The starting design is a nanobody against HPr, a bacterial phosphocarrier protein. It sits over a methionine-rich helix of the target, with CDR2 on one side and CDR3 reaching toward charged residues on the other.

Target: MAERSVQIVNKHGLHARPAAEVVKAASRFKADITICRDDLEVNGKSIMGVMMLAAEFGATITLRATGPDADDALEALTTLVASRFGEA

Starting nanobody: ELQLVESGGGLVQAGGSLTVSCAASGRTSSIIVMGWSRQAPGKERELVAVIDNDGDTGYADTVKGRFTISRDNAKNTLYLQMNSLKPEDTAMYYCAARLRGSRGRVYWGQGTQVTVSG

Predicted structure:
């Protein structure tokens, strides 16, 4: 299992469009992906789960991956978050 | 504080329909996402449907096509319409919401029991 914490840096946070980008990116990998915010853990390949995190600007989320491509999955997701999901 | 109160649960035959409701009061203007979770006996709580402030929805695969989440902003009420119910849908159904802010807290209602027989 690999794990990494990242901070949300886009102005409007993890709303529906960024949540969809997370699911799309995560779904490319074979690893089981879990995303955590404080008291909620969700399947990173589930749009309703990722939407429920609702992580706002400045919030920290933890990415966990288990599987053959776990490190690649974490790198892709970290890069996506750092790129602000293509938003401001 | 935000308060969430579920209602509308009950006993229903397999193949039947039921609507559960969640009345929100208090800091309702700060809500940024709402959803329904369920917990069957001996199982962990699982999200089944989510709706955000823009009205975009998401569903668990196990309920997609059968359940519809909706929200009445004038009444601050969240709904879950459940059709084609199966015995495996039997669970305590909980309303959940997150408020604007970086604390990450999820607010939960007390739940309403849905029991599907047959």
């Amino acid at each position: 299992m690999a794990e990494r914490s990242v901070q949300i840096v886009n102005k409007h946070g993890l709303h529906a469009r960024p949540a969809a980008e997370v699911v799309k990116a995560a779904s490319r990998f074979k690893a089981d992906i879990t995303i955590c915010r404080d008291d909620l853990e969700v399947n990173g390949k589930s749009i309703m789960g990722v939407m429920m995190l609702a992580a706002e600007f400045g919030a920290t989320i933890t990415l966990r991956a288990t599987g053959p491509d776990a490190d690649d999955a974490l790198e892709a997701l970290t890069t996506l978050v750092a790129s602000r999901f293509g938003e401001a | 504080e935000l308060q969430l109160v579920e209602s509308g649960g009950g006993l229903v035959q397999a193949g039947g329909s039921l609507t559960v409701s969640c009345a929100a009061s208090g800091r309702t203007s700060s809500i940024i996402v709402m959803g329904w979770s369920r917990q069957a006996p001996g199982k962990e709580r699982e999200l089944v449907a989510v709706i955000d402030n823009d009205g975009d929805t998401g569903y668990a695969d196990t309920v997609k096509g059968r359940f519809t989440i909706s929200r009445d902003n004038a009444k601050n009420t969240l709904y879950l319409q459940m059709n084609s119910l199966k015995p495996e849908d039997t669970a305590m159904y909980y309303c959940a919401a997150r408020l604007r802010g970086s604390r990450g807290r999820v607010y939960w209602g007390q739940g309403t029991q849905v029991t599907v027989s047959g």

Numbering is sequential along each chain and follows no antibody scheme. The binder's Val33, Leu47, Val50 and Asp52 together cover target Met48, Met51 and Met52, while its Arg98 hydrogen-bonds to the helix backbone. All structures and outcomes here are computed predictions, untested by experiment. Each candidate mutates the best binder so far, called the baseline.

## Candidate 1

Q: What does I32L+G104S do?

A: It is predicted to boost binding and becomes the baseline. In CDR1, Leu32 rests against target Ala54 and Glu56, as isoleucine did. In CDR3, Ser104 loses glycine's backbone hydrogen bond to target Asp38, while Arg98 trades packing on target Met52 for Arg37. Neither mutation can be credited alone.

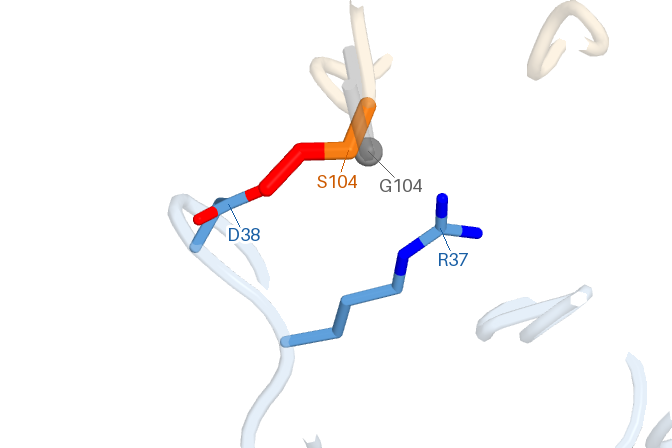
G104S near target Arg37 and Asp38, with the old side chain gray, the new one orange and target residues blue. Throughout, dashed lines are the polar contacts of just the one model drawn; only those that persist from model to model count as bonds in the text.

## Candidate 2

Q: How does L32I+A96R+R105K fare?

A: It scores far below the baseline, with no reliable placement on the target. Position 32 merely reverts, and 105 stays positive. Arg96, however, replaces a small CDR3 alanine beside target Met52, where a charge may be hard to accommodate.

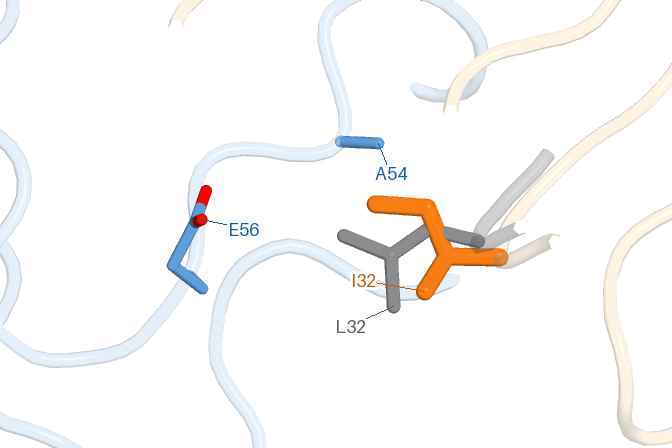
L32I beside target Ala54 and Glu56.

## Candidate 3

Q: What follows from D56G+Y59A in CDR2?

A: Predicted affinity hardly moves, so the baseline stays. Gly56 gives up aspartate's packing against target Ala16, and position 59 only grazes target Met48 either way. Neither original side chain seems essential.

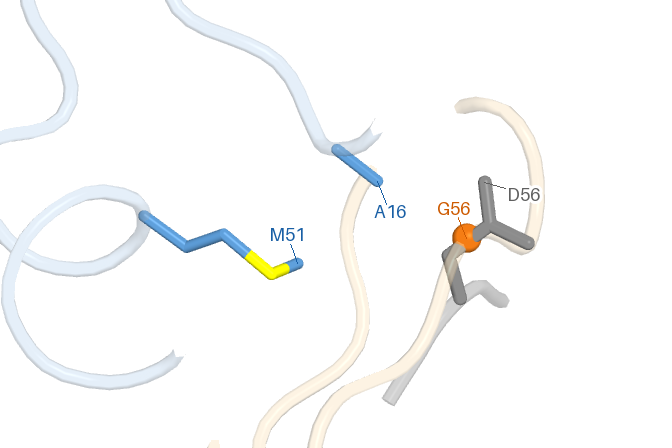
D56G near target Ala16 and Met51.

## Candidate 4

Q: What happens with R100Y in CDR3?

A: Predicted affinity falls sharply. Both side chains only brush target Glu56, but packing is lost elsewhere, including binder Leu32 against that glutamate. Arginine may supply a longer-range attraction that neutral tyrosine cannot.

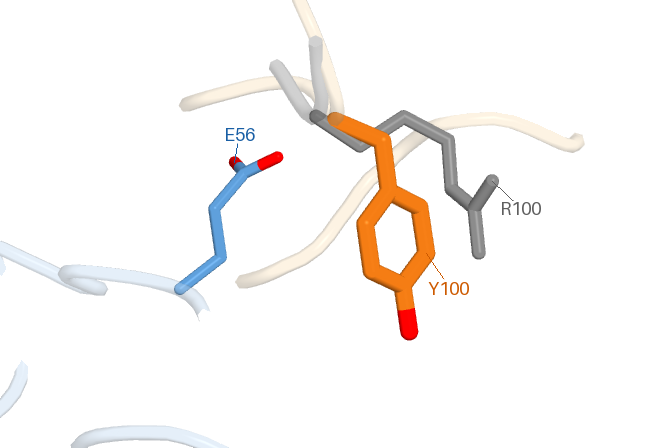
R100Y beside target Glu56.

## Candidate 5

Q: How does G35E in CDR1 compare?

A: It is expected to be a much weaker binder, and no dependable pose emerges. Gly35 lies just within reach of target Met52, so glutamate probably forces bulk and charge into a tight, nonpolar space.

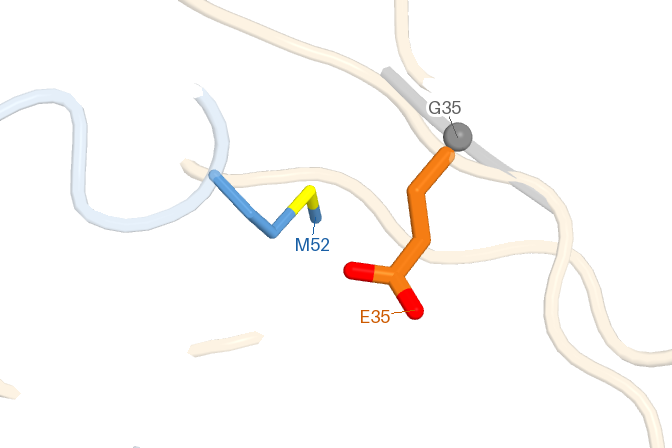
G35E laid onto the earlier design's pose, near target Met52.

## Candidate 6

Q: What is the effect of V33R+A96F?

A: The pair is predicted to diminish binding. Arg33 gives up valine's contact with target Met52 and hydrogen-bonds to the backbone of target Leu14 and Met51. Phe96 packs against Met52, while binder Arg98 loses a salt bridge to target Asp39. New hydrogen bonds do not guarantee a net gain.

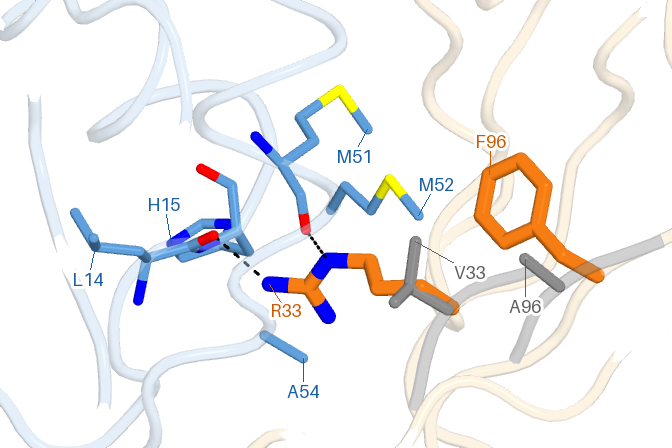
V33R+A96F among target Leu14, His15, Met51, Met52 and Ala54.

## Candidate 7

Q: And what about G58A+A96F?

A: This candidate is predicted to bind more tightly and becomes the baseline. In CDR2, Ala58 adds a methyl group against target Ile47. Phe96 presses on target Met52, which alanine scarcely reached, and binder Val106 and Trp108 join it. Aromatic rings pair well with methionine, and this result suggests Arg33 was the previous candidate's liability.

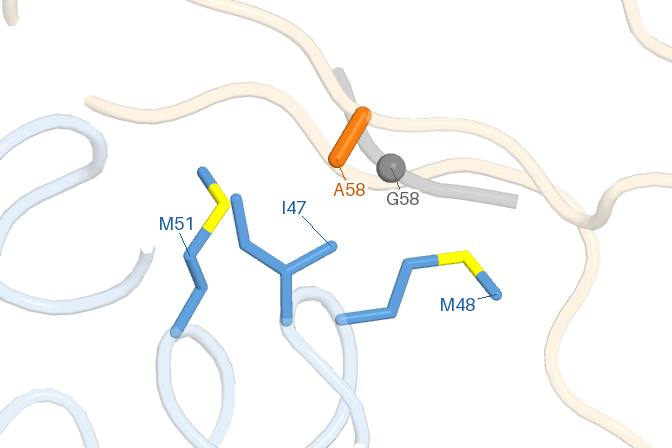
G58A near target Ile47, Met48 and Met51.

## Candidate 8

Q: Where does L32I+D54F+Y59M lead?

A: Predicted affinity rises, and all three mutations carry forward. In CDR2, Asp54 only skimmed target His15, whereas Phe54 lies against both His12 and His15. Positions 32 and 59 keep their contacts, making this packing between rings the likeliest cause, though it is not isolated.

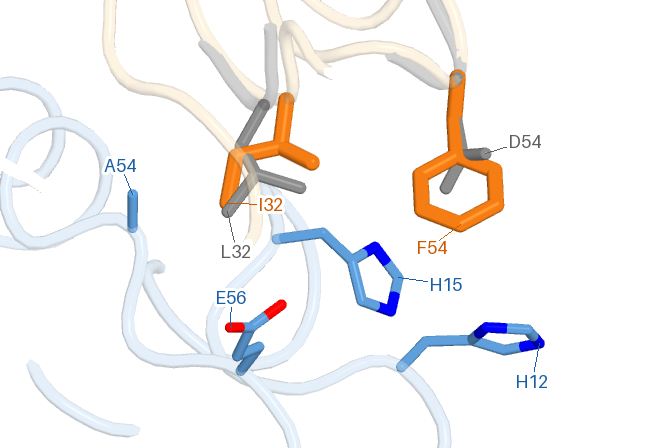
L32I+D54F with target His12, His15, Ala54 and Glu56.

## Candidate 9

Q: What does S29F do in CDR1?

A: It scores about level with the baseline and is not kept. Neither residue makes lasting contact with the target, so the ring apparently has nothing to pack against.

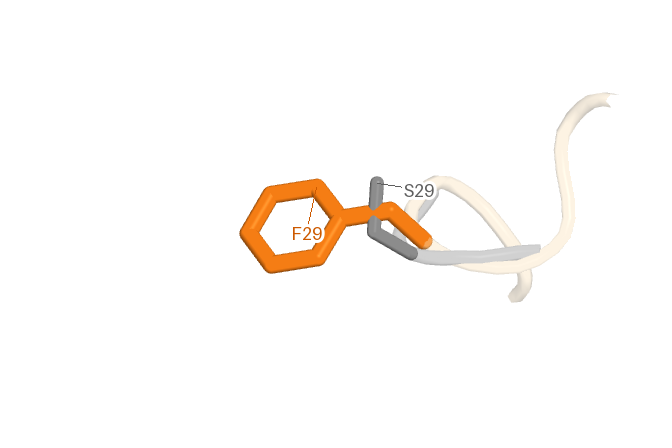
S29F, with no target residue close enough to draw.

## Candidate 10

Q: How does V50D+A58Q+S104E turn out?

A: It is predicted to bind far more weakly and lacks a convincing pose. Val50 covered target Met48 and Met51, and Ala58 met target Ile47, so polar replacements probably suit this greasy patch poorly. Glu104 may also repel target Asp38.

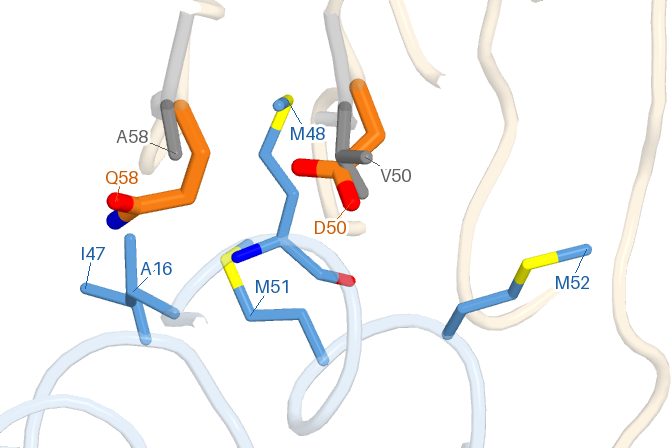
V50D+A58Q laid onto the earlier design's pose, with target Ala16, Ile47, Met48, Met51 and Met52.

## Candidate 11

Q: What comes of F96M+R98L?

A: It scores below the baseline. Met96 still contacts target Met52, but binder Val106 and Trp108 no longer do. Leu98 finds nonpolar partners, yet cannot make arginine's hydrogen bonds to the backbone of target Met52 and Leu53. Either loss could matter.

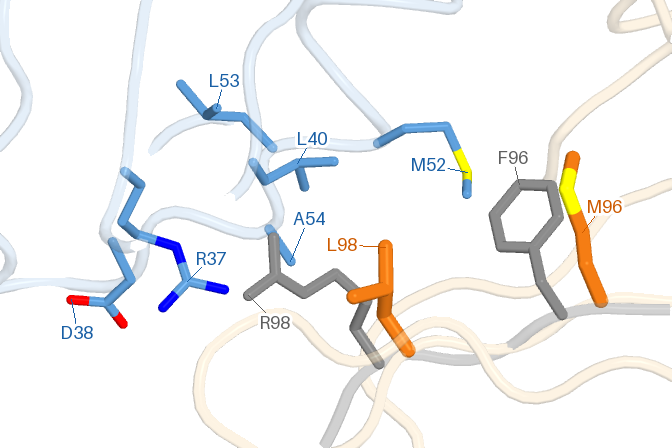
F96M+R98L with target Arg37, Asp38, Leu40, Met52, Leu53 and Ala54.

## Candidate 12

Q: What happens with D52M+R100K?

A: Predicted affinity falls steeply. Methionine at binder position 52 keeps the packing against target Met51 but loses aspartate's hydrogen bond to the backbone of target Ala16. Lys100 preserves the positive charge near target Glu56, so the lost bond is the likelier cause.

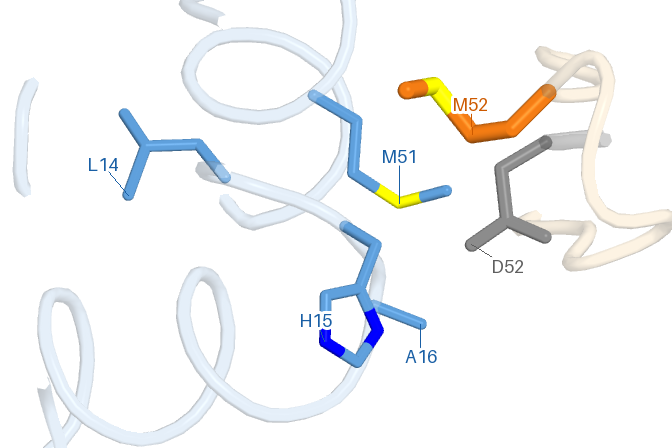
D52M near target Leu14, His15, Ala16 and Met51.

## Candidate 13

Q: How does L99P in CDR3 fare?

A: It is expected to be a stronger binder and becomes the baseline. Neither residue steadily touches the target, but neighboring Arg98 gains a salt bridge to target Asp38 while losing its hydrogen bond to target Met52. Binder Val33 regains packing on that methionine. Proline may hold the loop in a favorable shape.

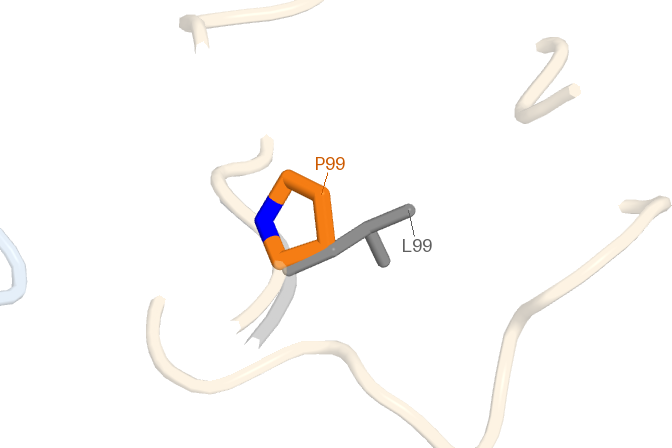
L99P, with no target residue near enough to show.

## Candidate 14

Q: What is the effect of D52A+N53S?

A: It is predicted to diminish binding greatly. Ala52 loses the hydrogen bond to target Ala16 and most contact with target Met51, while position 53 stays off the interface. Binder Asp56 picks up a bond to Ala16, apparently without replacing what Asp52 provided.

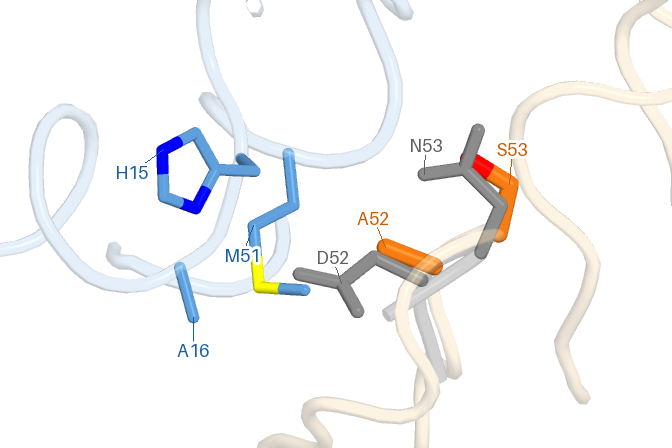
D52A+N53S near target His15, Ala16 and Met51.

## Candidate 15

Q: What if M59Y+F96A restores two starting residues?

A: The candidate scores far below the baseline. Position 59 still only grazes target Met48, but Ala96 hardly reaches target Met52, and binder Trp108 loses its contact there too. This points to the missing ring.

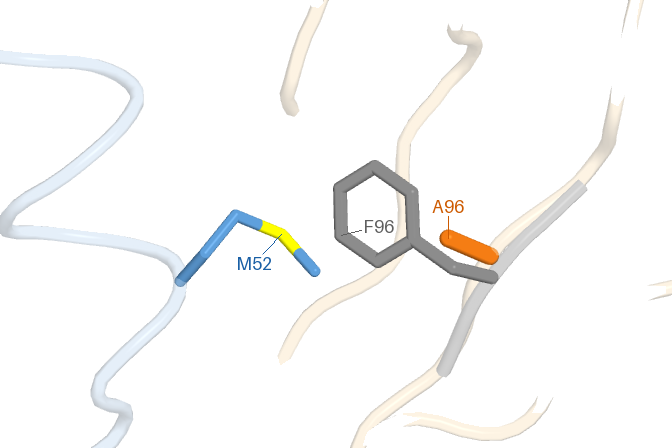
F96A beside target Met52.

## Candidate 16

Q: How does V50T+S104D compare?

A: It is predicted to bind more weakly. Thr50 keeps valine's contacts but brings a hydroxyl to target Met48 and Met51. Asp104 puts a negative charge near target Asp38, and binder Gly101 loses its backbone hydrogen bond to target Glu56. Either mutation could be responsible.

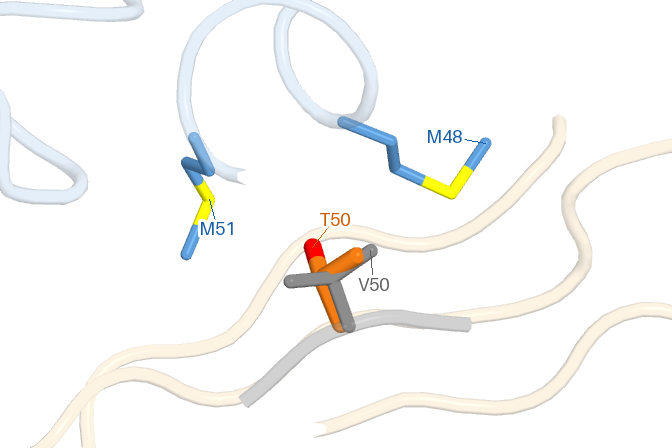
V50T against target Met48 and Met51.

## Candidate 17

Q: What does S104L do alone?

A: Predicted affinity falls a long way. Serine lightly touches target Arg37 and Asp38, and leucine only Asp38. So small a change in contacts does not explain the drop.

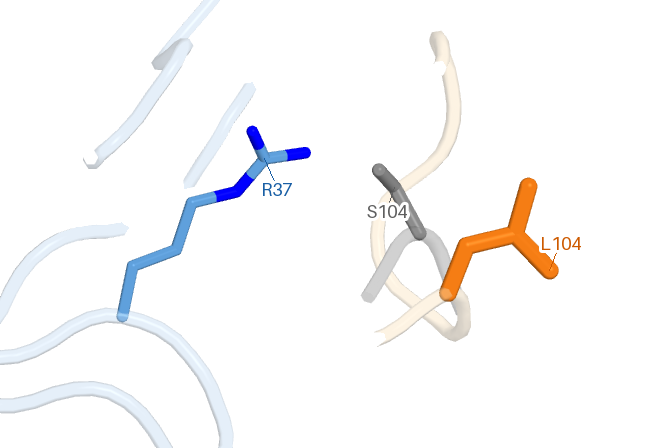
S104L near target Arg37.

## Candidate 18

Q: What follows from V50T+S104Y?

A: It is expected to be a weaker binder. Thr50 again sits on target Met48 and Met51, and Tyr104 just brushes target Asp38. The threonine hydroxyl may be unwelcome among methionines, but V50T is never tested alone.

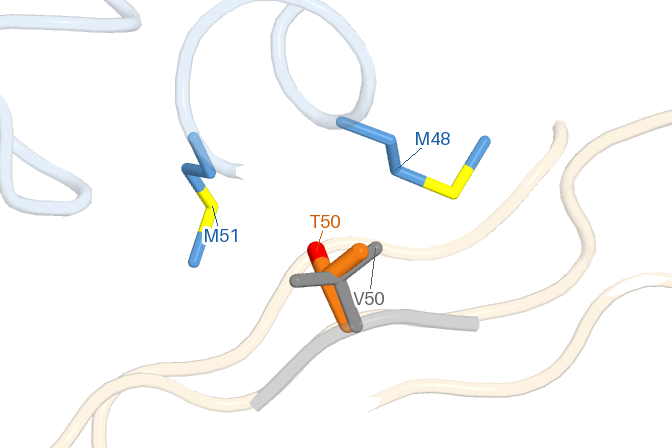
V50T beside target Met48 and Met51.

## What this target wants

Candidate 13 is the best overall and scores far above the start. It carries D54F+G58A+Y59M+A96F+L99P+G104S, with position 32 back at isoleucine.

Final nanobody: ELQLVESGGGLVQAGGSLTVSCAASGRTSSIIVMGWSRQAPGKERELVAVIDNFGDTAMADTVKGRFTISRDNAKNTLYLQMNSLKPEDTAMYYCFARPRGSRSRVYWGQGTQVTVSG

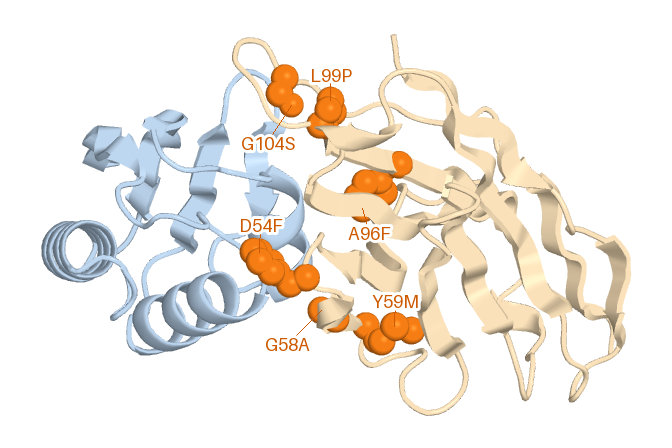
The final complex, with the target pale blue, the binder pale orange and side chains that differ from the start as orange spheres.

The predictions favor a nonpolar cover for the target helix: binder Ala58 on Ile47, Leu47 and Val50 on the methionines, and Phe96 with Val33, Val106 and Trp108 around Met52. They also favor an aromatic ring at binder position 54, facing target His12 and His15.

Around this core, the favored binder keeps Asp52 bonded to the backbone of target Ala16, Arg98 engaging target Asp38 and Leu53, and Arg100 beside target Glu56. Pro99 and Ser104 are preferred despite little direct contact.

The predictions argue against charged or polar replacements facing the helix, at binder positions 33, 35, 50, 58 and 96, although only position 35 is tested alone. They also disfavor giving up the polar anchors at 52, 98 and 100, even when the replacement still packs against the target.